Researcher: The target is RNA polymerase subunit sigma-24 from Lewinellaceae, possibly a single domain of it: MLDDETLMRAVQAGQADRLAELFRRYRQPVFTFLVRRLHGNRATAEDILQDTFERVLRYRASFKPEQSFKVWVFTIARNSLNDHCKRAGKLPISEEVVINDLPLITSSAQKDWEKREELEQGQAALATLNPAYREVLDLAWKRKLKYREIATILGTTEGNVKVKMHRACQQLQKNYQKIAR

The starting minibinder is: MPEFDIDVSGMSKEELKEYLFRKIVRSYNEYDEAYKAGEDDSDIPDELMDKYQAFLSFYLSLL

Modeller: All structures and binding changes here are computed predictions, unconfirmed by measurement.

Researcher: What does L56A, in the binder's second helix, do?

Modeller: It is predicted to weaken binding greatly. L56 rests against the target's L172 and Y176, and with alanine the binder has no reliable placement. A methyl group is probably too short to fill that hydrophobic space. The starting design remains the incumbent.

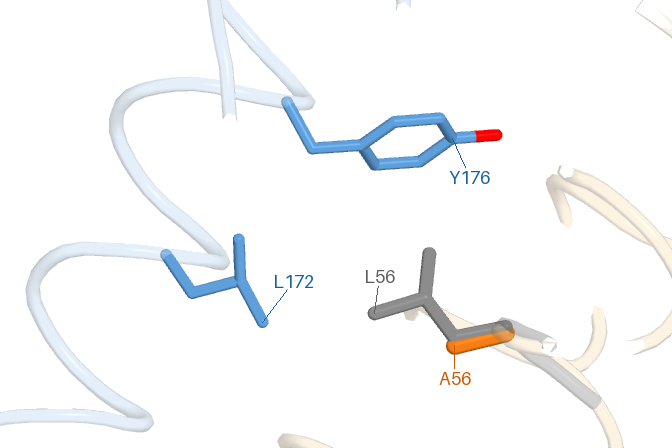
L56A overlaid on the earlier pose, with the old side chain gray, the new one orange, and target residues L172 and Y176 blue. Throughout, dashed lines are the polar contacts of just the one model drawn; only those that persist from model to model count as bonds in the text.

Researcher: And D32T+M49R, one swap in each helix?

Modeller: That candidate scores far below the incumbent. D32 hydrogen-bonds to target H166, while M49 lies against target W141, M165 and C169. The new pose is uncertain. Losing the hydrogen bond or putting a charge into a nonpolar patch could each hurt, but their effects cannot be separated.

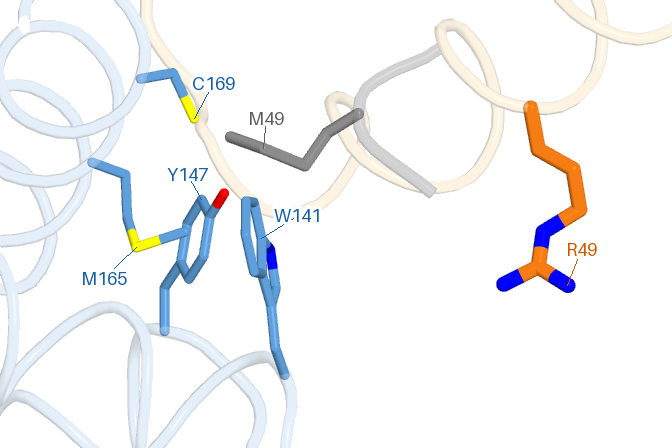
M49R overlaid on the earlier pose, with target W141, Y147, M165 and C169.

Researcher: How about Y35S in the first helix?

Modeller: Predicted affinity is much lower. The tyrosine leans on target H166, and the serine version finds no dependable pose. Serine keeps a hydroxyl but presumably cannot replace the ring's broad surface.

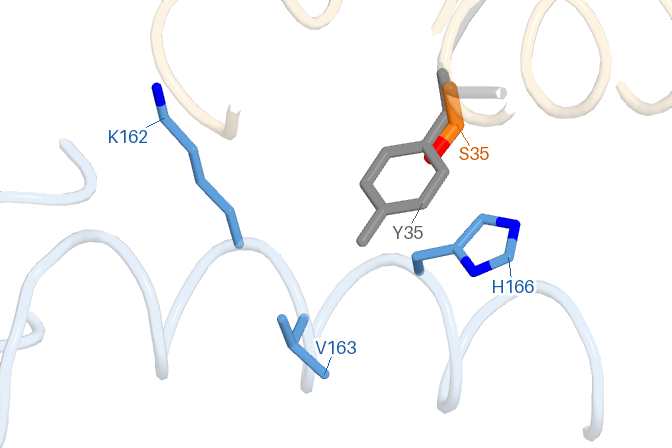
Y35S overlaid on the earlier pose, with target K162, V163 and H166.

Researcher: What happens with phenylalanines, as in Y35F+Q53F?

Modeller: The pair is predicted to impair binding. It removes the hydroxyl from the ring beside target H166 and puts a rigid ring where Q53, in the second helix, meets target W141. The resulting contacts are unclear, and either swap could be responsible.

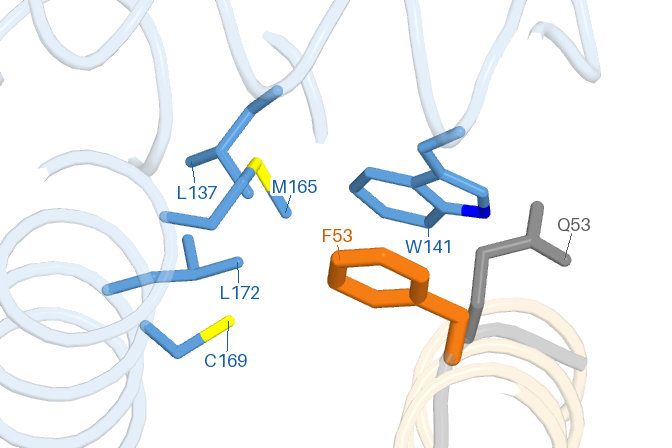
Q53F with target L137, W141, M165, C169 and L172.

Researcher: What about V25F, in the first helix?

Modeller: It is expected to reduce affinity sharply. V25 only grazes target Q173 and Q177, and the candidate cannot be placed with confidence. A bulky aromatic group may not fit beside those polar side chains.

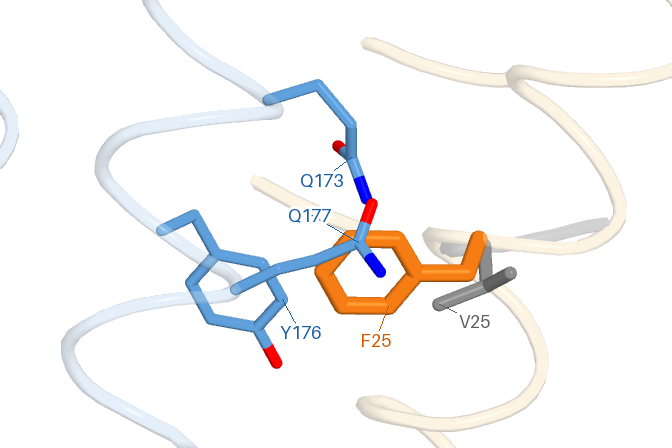
V25F overlaid on the earlier pose, with target Q173, Y176 and Q177.

Researcher: How does V8I+Q53M fare?

Modeller: It is predicted to improve binding and becomes the incumbent. Binder position 8, in a loop, has no lasting target contact with either side chain. Q53 meets only target W141, whereas M53 also reaches L137 and L172, a hydrophobic patch that plausibly suits a flexible, nonpolar chain. Binder Y52 gains a hydrogen bond to the backbone of target Q173 but leaves W141, and binder M49 loses touch with target W141 and C169. The contacts point toward position 53, though neither swap is isolated.

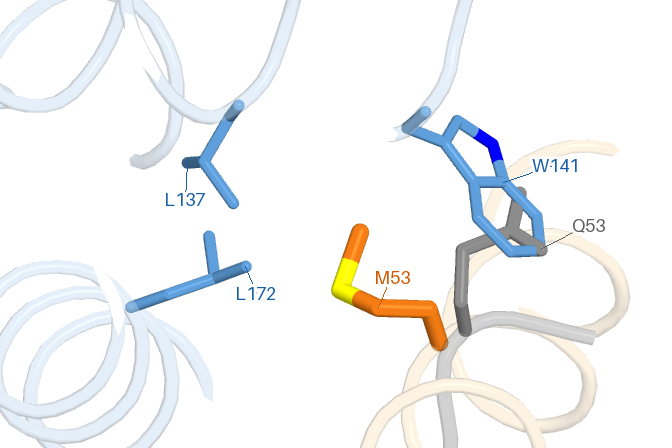
Q53M with target L137, W141 and L172.

Researcher: What does I24T do on that background?

Modeller: It scores far below the incumbent. I24, in the first helix, sits against the ring of target Y176. With threonine no convincing pose emerges, suggesting that this contact needs a larger, less polar side chain.

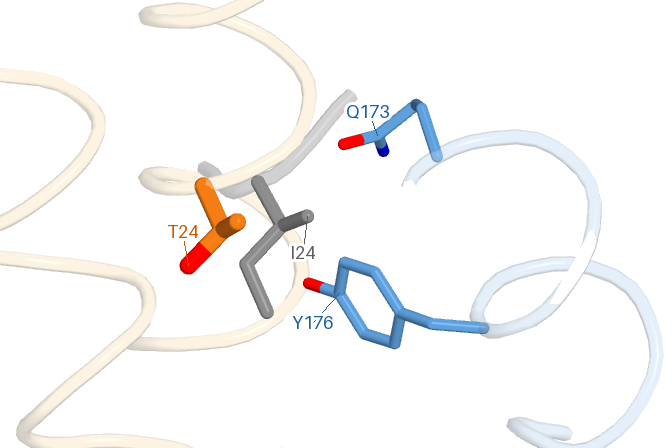
I24T with target Q173 and Y176.

Researcher: And P45L, early in the second helix?

Modeller: It is expected to enhance affinity, so it carries forward. Proline makes no consistent target contact, while leucine lies along target K162. Binder Y35 also gains contact with target V163, and binder S42 meets target Y147 and hydrogen-bonds to E158. Leucine can cover the hydrocarbon stretch of a lysine, and removing proline may let the helix settle closer.

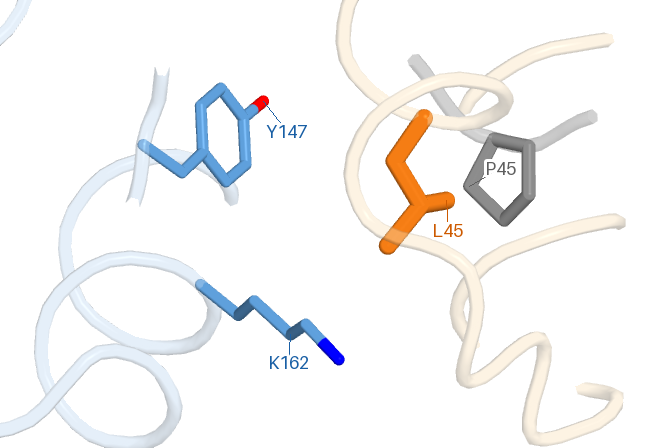
P45L with target Y147 and K162.

Researcher: What comes of K17A, in the first helix?

Modeller: Predicted affinity is far lower. K17 has no persistent target contact in the incumbent, yet alanine leaves the pose unresolved, so the contacts do not explain this. In the starting design K17 forms a salt bridge with target E118, hinting that its charge may still matter.

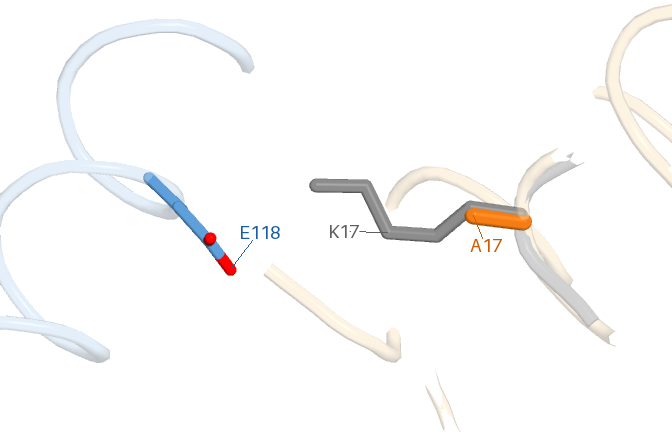
K17A overlaid on the earlier pose, with target E118.

Researcher: How about Y52W, in the second helix?

Modeller: It is predicted to impair binding severely. Y52 fits against target C169 and Q173, hydrogen-bonding to both the side chain and backbone of Q173. The tryptophan candidate has no trustworthy placement. Its larger ring system lacks the hydroxyl and probably cannot reproduce that arrangement.

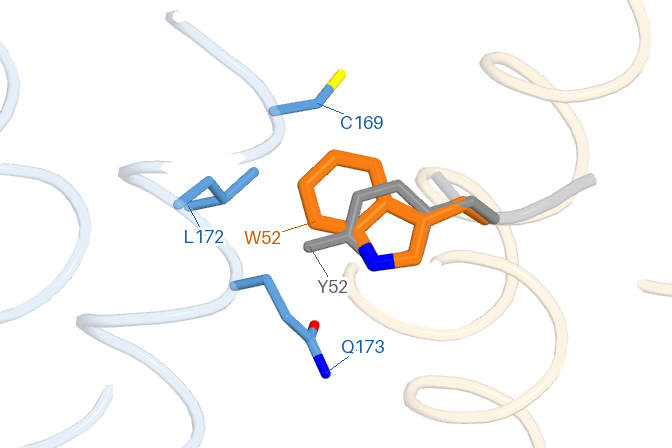
Y52W overlaid on the earlier pose, with target C169, L172 and Q173.

Researcher: And F21K, in the first helix?

Modeller: That is predicted to strengthen binding and joins the incumbent. F21 rests on target Y176 and A180, whereas lysine instead hydrogen-bonds to the backbone of A180. Carbonyls near a helix's end often lack partners, which may make a long, positively charged donor suitable here.

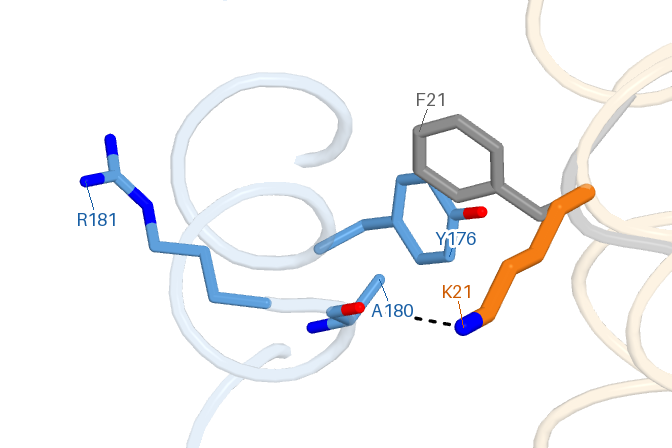
F21K with target Y176, A180 and R181.

Researcher: Returning to position 25, what does V25N do?

Modeller: Predicted affinity is about the same, so valine stays. Asparagine turns a glancing contact with target Q173 into a hydrogen bond, and binder K21 settles against target A180. The new bond may only repay the cost of shedding water. Alongside V25F, this suggests that size matters more here than polarity.

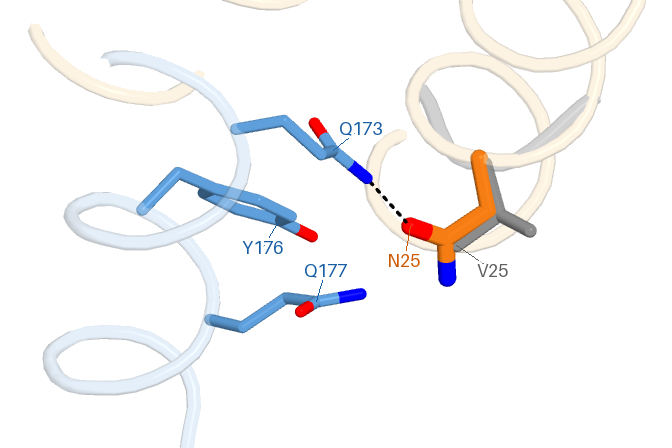
V25N with target Q173, Y176 and Q177.

Researcher: What about A54W+L63K?

Modeller: It scores roughly level with the incumbent and is not kept. Position 54, in the second helix, touches target W141 as either alanine or tryptophan. At the binder's tail, L63 brushes target G122 and I179, while lysine holds no regular contact. Binder D46 also loses its salt bridge with target K146. The extra aromatic surface brings no evident gain in this pairing.

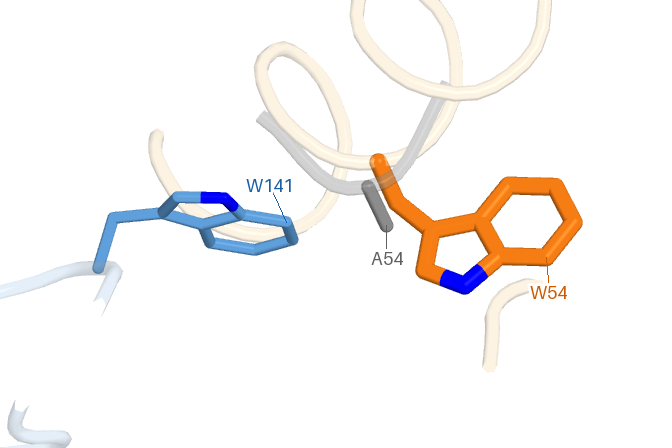
A54W with target W141.

Researcher: And L60A, late in the second helix?

Modeller: Binding is predicted to be essentially unchanged, and the incumbent stands. Leucine contacts target G122, while alanine contacts neighbouring Q123. A large side chain seems dispensable here, unlike at binder position 56.

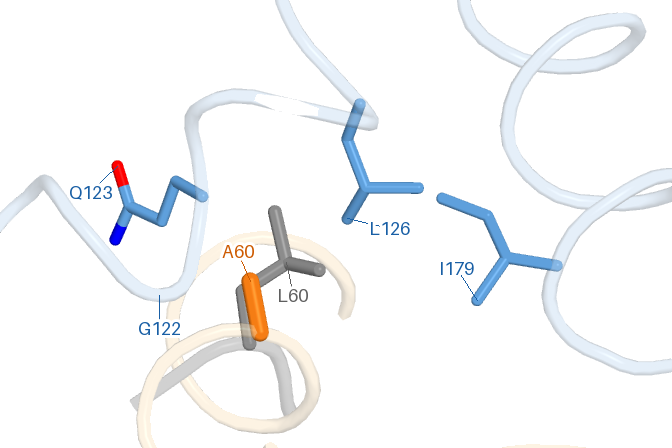
L60A with target G122, Q123, L126 and I179.

Researcher: How does L45W compare?

Modeller: It scores far below the incumbent. Tryptophan meets target Y147 and K162, just as leucine now does, and binder D46 and M49 gain contact with target K146 and C169, respectively. However, binder Y35 leaves target V163, and hydrogen bonds disappear between the binder's D40 backbone and target K162, and between binder S42 and target E158. The larger ring may wedge this region apart.

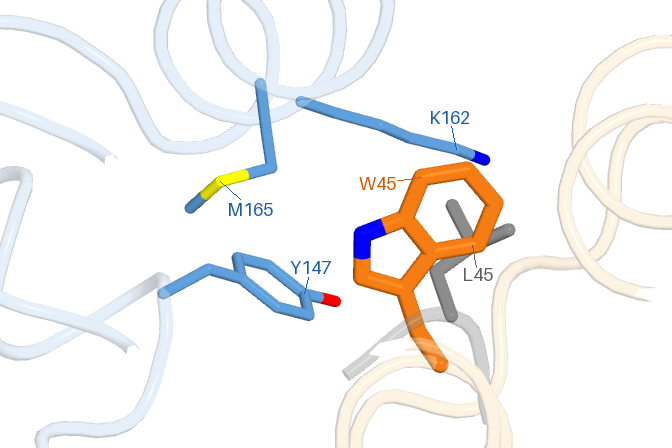
L45W with target Y147, K162 and M165.

Researcher: What happens with D46T+M53S, both in the second helix?

Modeller: Predicted affinity hardly moves, and neither swap is retained. D46 forms a salt bridge with target K146 and presses against Y147, whereas threonine merely skims Y147. Serine at 53 keeps target W141 but loses L172. The same Y35, D40 and S42 contacts vanish as with L45W. In possible compensation, the binder's E39 backbone hydrogen-bonds to target K162, and binder K21 and M49 meet target A180 and Y147, respectively. This cautions against treating M53 as essential.

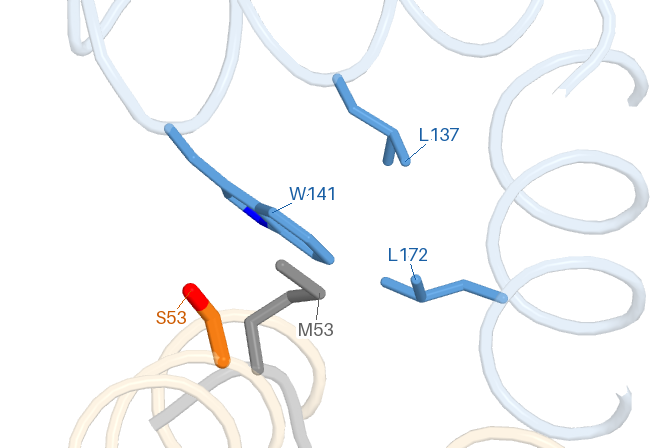
M53S with target L137, W141 and L172.

Researcher: What does Y35S do in the current incumbent?

Modeller: It is predicted to weaken binding, though less drastically than in the starting design. Y35 now spans target K162, V163 and H166, while serine retains only H166, and binder S42 no longer nestles against target E158. The broader interface may cushion the loss of the ring.

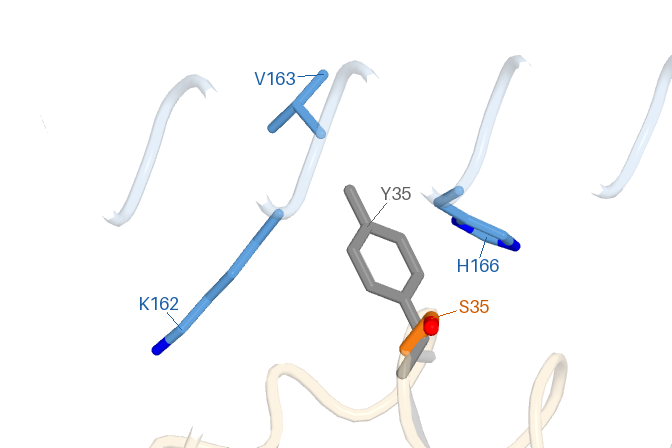
Y35S with target K162, V163 and H166.

Researcher: Which candidate ranks best overall?

Modeller: The one carrying V8I+F21K+P45L+Q53M, which scores far above the start and has a confidently predicted interface. Its sequence is: MPEFDIDISGMSKEELKEYLKRKIVRSYNEYDEAYKAGEDDSDILDELMDKYMAFLSFYLSLL

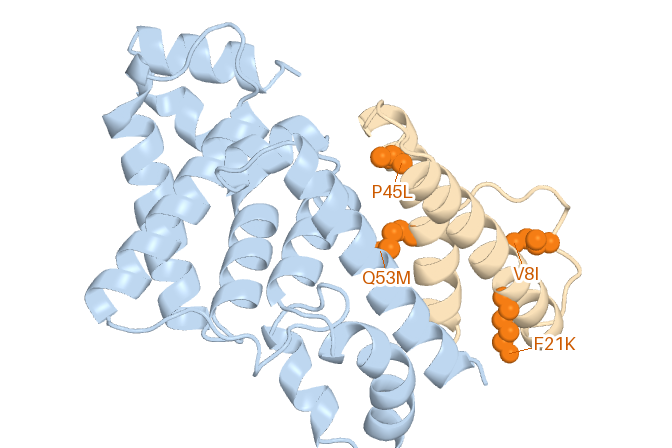
The final complex, with the target pale blue, the binder pale orange, and side chains that differ from the start as orange spheres.

Researcher: What does this target want from a binder?

Modeller: The predictions favor substantial hydrophobic side chains at binder I24 and L56, around target Y176, and tyrosines at 35 and 52, facing target H166 and Q173, respectively. Binder Y28, Y31 and Y59 add aromatic contacts, though no swap tests them. D32 supplies a hydrogen bond and M49 a nonpolar contact, and replacing them together with threonine and arginine is disfavored.

They also favor leucine at binder position 45 and lysines at 17 and 21. Methionine at 53 suits the patch around target W141, although its evidence comes only from paired swaps. Binder positions 54, 60 and 63 appear more tolerant. The predictions argue against shrinking the side chains at 17, 24, 35 or 56, and against oversized rings at 25, 45 or 52.